Engineer: One glutamate on a target helix is hydrogen-bonded by several binder residues at once. It belongs to a DUF3037 domain-containing protein from Actinomycetes, and the binder is a nanobody, numbered sequentially along its chain.

Target: MTRDVYEYAVIRVVPKVERGELINAGVLLYCQPRDYLCARVGLDPVRLRALDPHADVDAVCRALEAYELACGERSGPLAGEPLGGRFRWLTAPRSTIVQTGPVHAGLTTDPDTELARLFDKLVRV

Starting nanobody: QVQLVESGGGLVQPGGSLRLSCAASGFTFSLFIMNWYRQVPGQGLEWVTSIGRYGTTMYADSVKGRFTVSRDNPKSTVSLQMNSLKPEDTGVYYCMALRRADTKIKHWGQGTQVTVSS

Predicted structure:
């Protein structure tokens, strides 16, 4: 099996951006040789409300879901963009409540399995 | 088994409206991202809109402000309200269900024809 280079970023929730406190709530993964871009998201509302008791959990869930929707196939929401450009746009530094962390690289034989592994390692408690 | 059945297509004049519906069965509808695509004559398959499990919507630029997607999880349906229709909207409209946890699970409908002409 061929190992291919991939890149990923954690999708994180920063309830009060000026305080810099955060929780991990998803993973975004790009594997150019496989023409693969996908995100998995999952929010623990107890942890979110521990950081901000007034957090709008539904709004945060919708913002996280936007990352999943933006990872559509070539004919998806960003169909005019190569997947690499779409990944760079999604991982651009932002000061929004839902944002990505830094981009990291790895090797995999199966990006779907790797996304699941990273999600379990980095997002699940 | 798994079925997605589109309905509501037809012939309409420019500026008119249509409401498409997609009825789902044979899978847990609430776990899927629902999508509308269209096949325009002489062109490839074009993404139109998506609606996520939590109700987040996205639209192709060509339909923003004119089309509205919605879902009814208890009835296992997704709908597309199409207003201010143009001849360029002519095509076969397909709904597609995508499960977030496995990008290889996609279910497609059979399509419904929308024709916009005077």
């Amino acid at each position: 099996m061929t190992r291919d280079v991939y890149e990923y970023a954690v999708i994180r929730v920063v309830p009060k951006v000026e305080r810099g406190e955060l929780i991990n709530a998803g993973v975004l993964l790009y594997c150019q040789p496989r023409d693969y871009l996908c995100a998995r998201v999952g929010l623990d509302p107890v942890r979110l409300r521990a950081l901000d008791p007034h957090a709008d959990v539904d709004a945060v869930c919708r913002a996280l879901e936007a990352y999943e929707l933006a990872c559509g196939e070539r004919s998806g929401p960003l169909a005019g963009e190569p997947l690499g450009g779409r990944f760079r746009w999604l991982t651009a530094p932002r000061s929004t409540i839902v944002q990505t962390g830094p981009v990291h690289a790895g090797l995999t034989t199966d990006p779907d399995t790797e996304l699941a592994r990273l999600f379990d390692k980095l997002v699940r408690v | 088994q798994v079925q997605l059945v589109e309905s509501g297509g037809g012939l309409v004049q420019p500026g008119g409206s249509l409401r498409l519906s997609c009825a789902a069965s044979g899978f847990t509808f609430s776990l899927f991202i629902m999508n509308w695509y269209r096949q325009v004559p002489g062109q490839g398959l074009e993404w139109v809109t998506s609606i996520g499990r939590y109700g987040t919507t996205m639209y192709a630029d060509s339909v923003k402000g004119r089309f509205t997607v919605s879902r009814d999880n208890p009835k296992s349906t997704v709908s597309l309200q199409m207003n201010s229709l143009k001849p360029e909207d002519t095509g076969v409209y397909y709904c597609m269900a995508l499960r977030r946890a496995d990008t290889k699970i996609k279910h497609w409908g059979q399509g419904t024809q929308v024709t916009v002409s005077s």

How do they meet?

Analyst: Every structure and outcome here comes from a computed prediction, not a measurement. The glutamate is target E65, held by R53, Y54 and T56 of the binder's CDR2. CDR1 residue I33 rests on target L69, CDR3 reaches target C38, E68, E73 and D112, and the framework meets the target loop from S75 to P77.

Engineer: Take R53W/A101F. Binder R53 has salt bridges to target E65 and E68 and a backbone hydrogen bond to E65, while A101 in CDR3 grazes target R40.

Analyst: Predicted affinity is higher, so both edits carry forward. W53 loses the salt bridges but keeps the backbone bond, F101 packs against R40 and E68, and the framework contacts rearrange. The added packing may help, though neither edit is isolated.

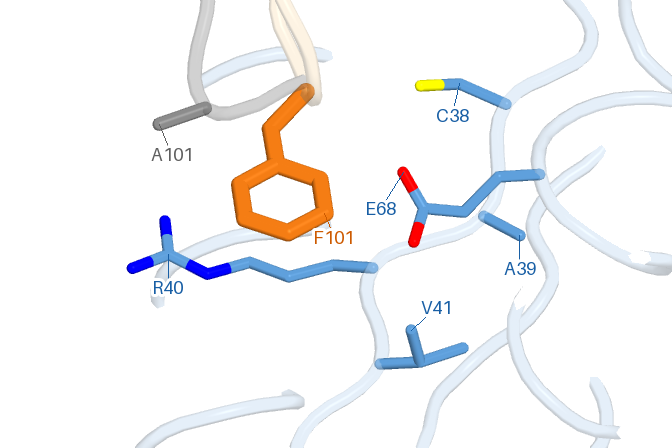
Binder A101F near target R40 and E68, with the old side chain gray, the new one orange and target residues blue. Throughout, dashed lines are the polar contacts of just the one model drawn; the text follows the consensus of the predictions, so the two can differ.

Engineer: What about S50F/R100K? Binder S50 in CDR2 lies against target L69, and R100 forms a salt bridge with target E68.

Analyst: It falls far behind the best design so far in the prediction, with no reliable binding mode. Phenylalanine may crowd L69, or lysine may miss E68 despite keeping the charge.

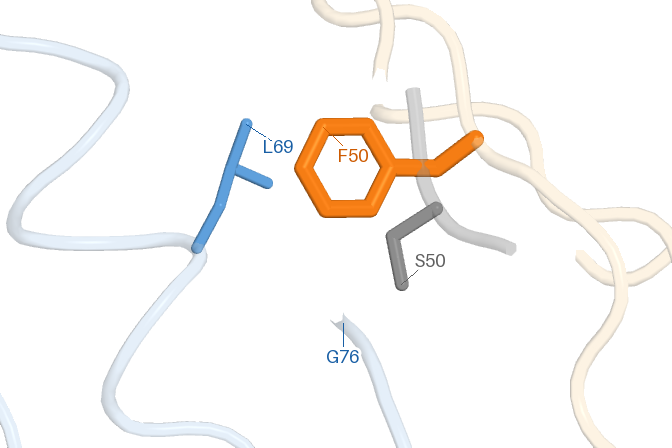
Binder S50F with target L69 and G76.

Engineer: And R100S/F101S? Binder R100 pairs with target E68, and F101 covers R40 and E68.

Analyst: This mutant is a much poorer predicted binder, and its placement is uncertain. Two short serines probably cannot replace both the salt bridge and the ring's packing.

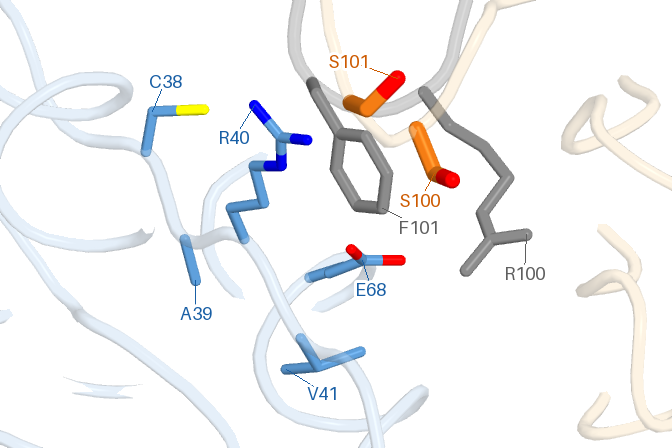
Binder R100S/F101S near target R40 and E68.

Engineer: In G52L/T103P, binder G52 only brushes target E65 and L69, while T103 sits against target C38.

Analyst: Predicted affinity is far lower, and no convincing complex forms. Leucine may not fit so close to the helix, and proline could distort CDR3.

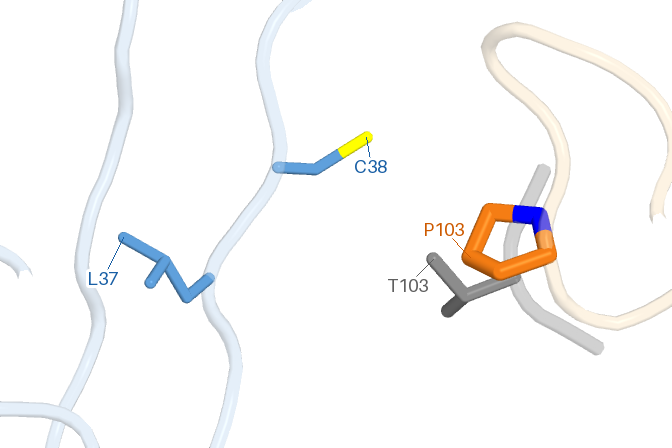
Binder T103P with target L37 and C38.

Engineer: How does I51P/Y54L fare? Binder I51 skims target L69. Y54 packs against target C61, R62 and E65, and its backbone bonds to E65.

Analyst: It underperforms badly in silico, without a dependable pose. Proline removes a backbone NH and may disturb the strand leading into the CDR2 turn, while leucine lacks tyrosine's flat face.

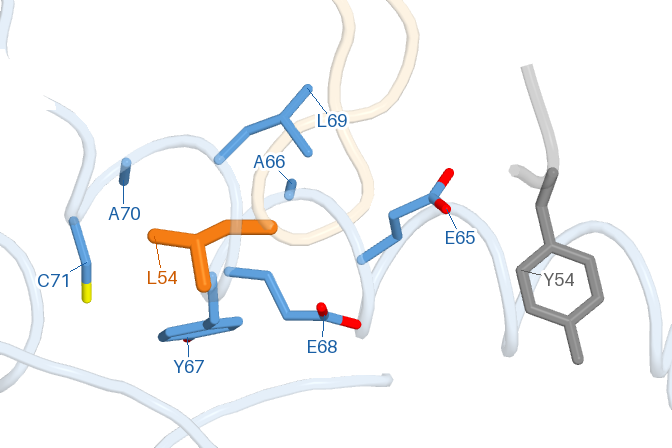
Binder Y54L with the target helix around E65 and L69.

Engineer: Y54W/T56R replaces that same tyrosine, along with binder T56, which hydrogen-bonds to the target R62 backbone, bonds to E65 through both side chain and backbone, and packs against E65, A66 and L69.

Analyst: The pair is expected to reduce affinity sharply. The binder shifts, W54 finds no stable contact, and R56 touches only L69. Arginine might seem suited to a glutamate, but this spot probably has room only for something short.

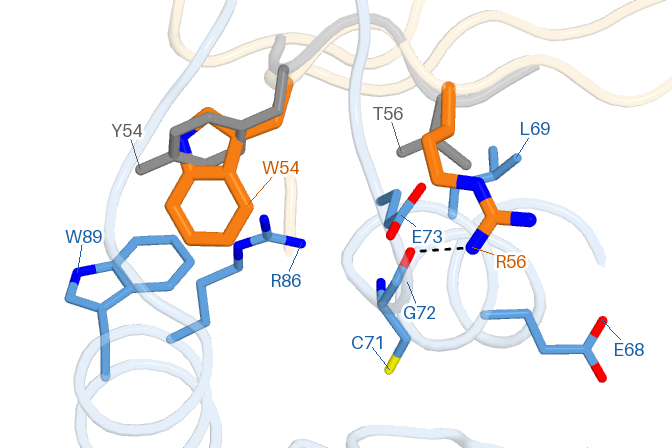
Binder Y54W/T56R with target E68, L69 and E73, the old binder laid onto the new pose.

Engineer: What happens with T57I/R100N? Binder T57 lightly touches target L69, and R100 has its salt bridge to E68.

Analyst: The mutant comes out far behind in the prediction. The pose moves, I57 has no lasting contact, and N100 lies against target C38. Binder D102 gains a salt bridge to target R40, but F101 leaves E68. Losing the hold on E68 may let CDR3 slide.

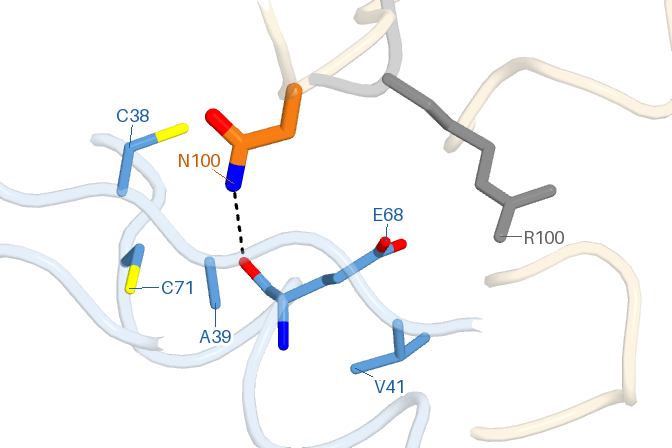
Binder R100N near target C38 and E68.

Engineer: Consider G55T/F101I. Binder G55 just reaches target E65, and F101 lies over R40 and E68.

Analyst: Predicted affinity is lower. T55 grazes target R62 and E65, I101 keeps only R40, and binder M58 loses target A66. A branched residue may strain the CDR2 turn, though the isoleucine could also contribute.

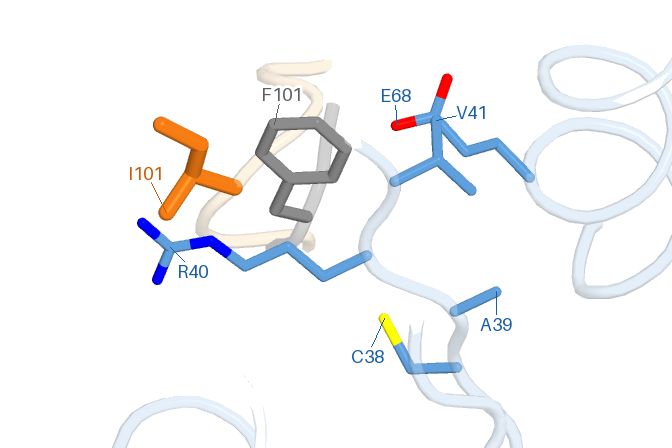
Binder F101I near target R40 and E68.

Engineer: And I51Y/T56I? Binder I51 has marginal contact with target L69, while T56 bonds to R62 and E65.

Analyst: It is a far poorer predicted binder, with no trustworthy pose. Isoleucine is branched like threonine but has no hydroxyl, which may cost hydrogen bonds. The bulky tyrosine could also disrupt CDR2.

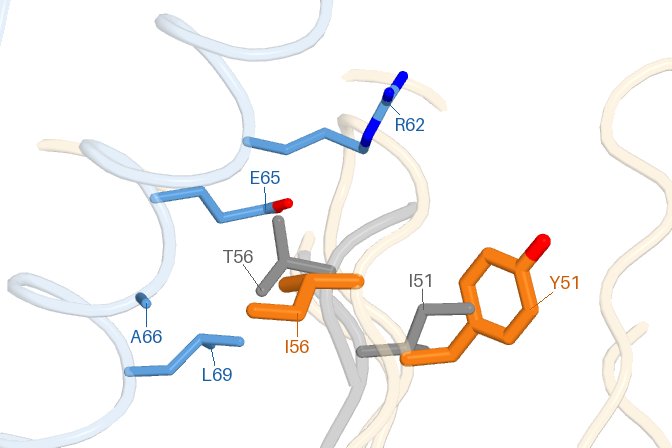
Binder T56I/I51Y with target R62, E65, A66 and L69.

Engineer: M58Y/R100K changes binder M58, which lies across target A66, L69 and A70, and R100, the partner of E68.

Analyst: This one heavily underperforms in silico and does not dock convincingly. A rigid ring may fit that hydrophobic patch less well than flexible methionine. Lysine at 100 is suspect too, but it again appears alongside a bulky edit.

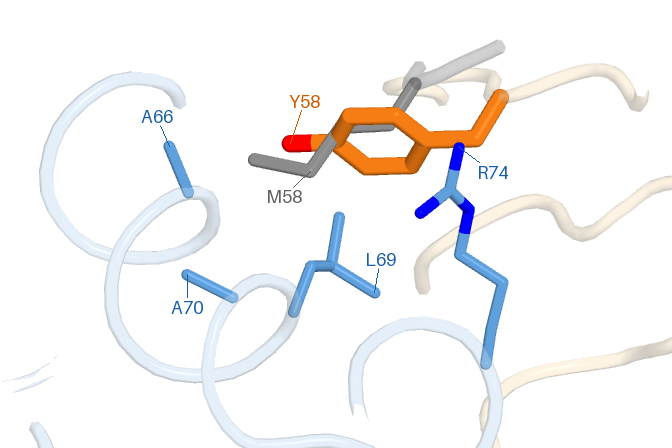
Binder M58Y with target A66, L69, A70 and R74.

Engineer: What of T56Q/F101L? Binder T56 bonds to target R62 and E65, and F101 packs against R40 and E68.

Analyst: Predicted affinity drops steeply, and the binding mode is unresolved. Glutamine can hydrogen-bond, but its extra length probably misplaces the polar group. Leucine's share is unknown.

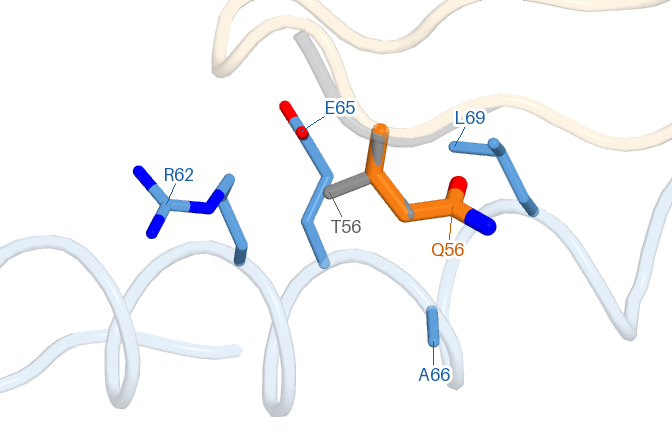
Binder T56Q with target R62, E65, A66 and L69.

Engineer: Take W53D/D102S. Binder W53 bonds to target E65 through its backbone, and D102 sits near the like-charged target D112.

Analyst: It outperforms the best design so far in silico, and both edits carry forward. D53 keeps the backbone bond, S102 brushes target C38, and binder T103 gains packing on target Y36. Relief of repulsion from D112 is a plausible reason. The contacts show no benefit from the aspartate itself.

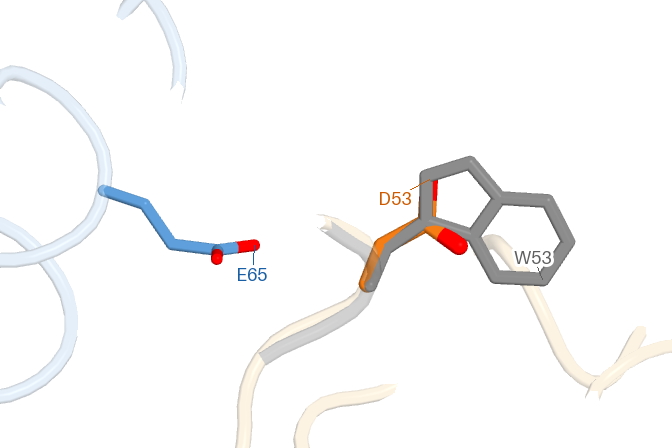
Binder W53D with target E65.

Engineer: How about G55A/R100H? The backbone of binder G55 now bonds to target E65, and R100 still pairs with E68.

Analyst: Predicted affinity is about the same, so neither edit is kept. A55 only grazes E65, but H100 hydrogen-bonds to E68 and packs against it, and the F101 backbone adds another bond to E68. These contacts may make up for the lost salt bridge.

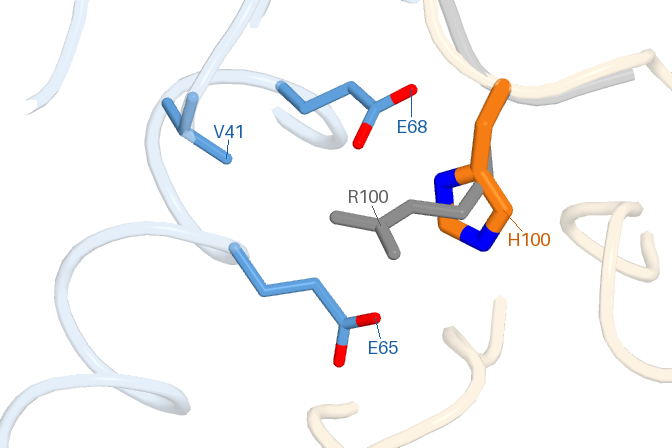
Binder R100H with target V41, E65 and E68.

Engineer: In M58I/F101A, binder M58 spans target A66, L69 and A70, and F101 now covers R40, V41 and E68.

Analyst: The prediction comes out roughly level, and the best design so far stays. I58 retains just L69, and A101 just R40. The contacts don't explain why so little changes, but the ring looks dispensable here, which cautions against crediting it with the earlier gain.

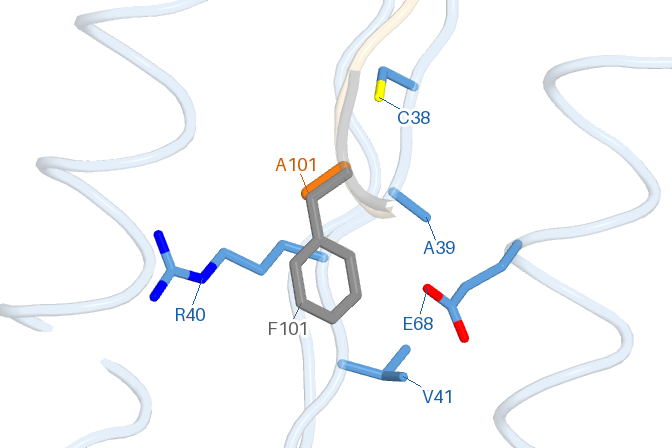
Binder F101A near target R40, V41 and E68.

Engineer: What does S102P/K104L do? Binder S102 lightly meets target C38, and K104 forms a salt bridge with target D112.

Analyst: It is expected to reduce affinity. Neither new residue holds a contact, the pose shifts, some framework contacts with the target loop go, and binder D53 comes close to the like-charged E65. The lost charge pair or a stiffened CDR3 could be responsible.

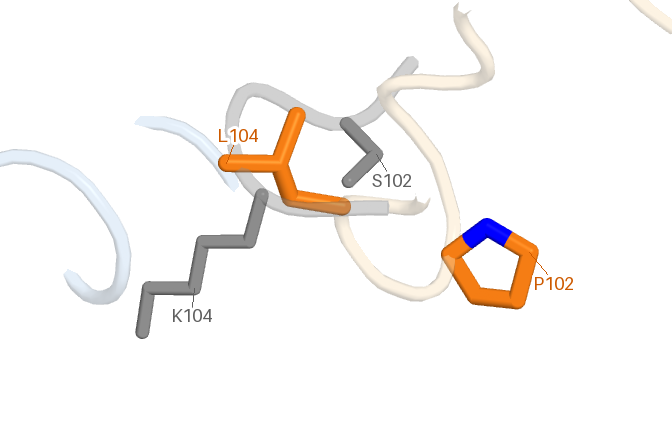
Binder S102P/K104L, the old binder laid onto the new pose, with no target residue near enough to draw.

Engineer: And I33L/K106L? Binder I33 packs against target E68 and L69, and K106 forms a salt bridge with target E73.

Analyst: The mutant comes out behind in the prediction. L33 keeps both contacts, but L106 has no steady partner. Binder L45 and W47 lose their backbone bonds to target G76 and S75, and M58 leaves A66. The salt bridge may help hold that target loop against the framework.

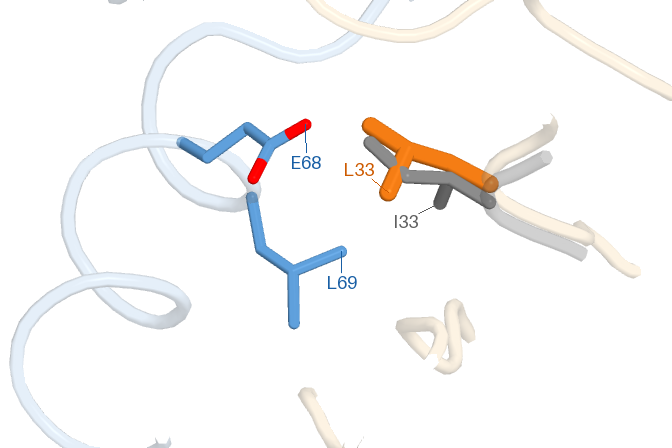
Binder I33L with target E68 and L69.

Engineer: Which design is best overall?

Analyst: The one carrying R53D/A101F/D102S relative to the start. It is a far better predicted binder than the starting nanobody, and its modelled interface is confident.

Final nanobody: QVQLVESGGGLVQPGGSLRLSCAASGFTFSLFIMNWYRQVPGQGLEWVTSIGDYGTTMYADSVKGRFTVSRDNPKSTVSLQMNSLKPEDTGVYYCMALRRFSTKIKHWGQGTQVTVSS

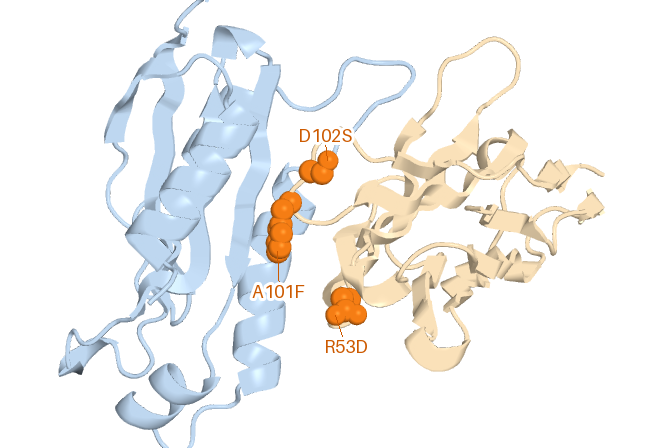
The final complex, with the target pale blue, the binder pale orange and the side chains that differ from the start as orange spheres.

Engineer: So what does this target want from a binder?

Analyst: The predictions favor a compact CDR2 turn around target E65, with backbone bonds from binder positions 53 to 56, tyrosine at 54 and threonine's short hydroxyl side chain at 56. Position 53 need not be positive. Hydrophobic residues at binder 33 and 58 cover target L69, while framework L45 and W47 pair with the target loop's backbone.

In CDR3, they favor arginine or possibly histidine at 100 for target E68, lysines at 104 and 106 for target D112 and E73, and a small neutral residue at 102. Phenylalanine at 101 fits but appears optional.

They disfavor added bulk in CDR2 at 50 to 52, 55, 56 and 58, prolines in these binding segments, and an acid beside target D112. Since every edit comes in a pair, each preference at a single position remains an inference.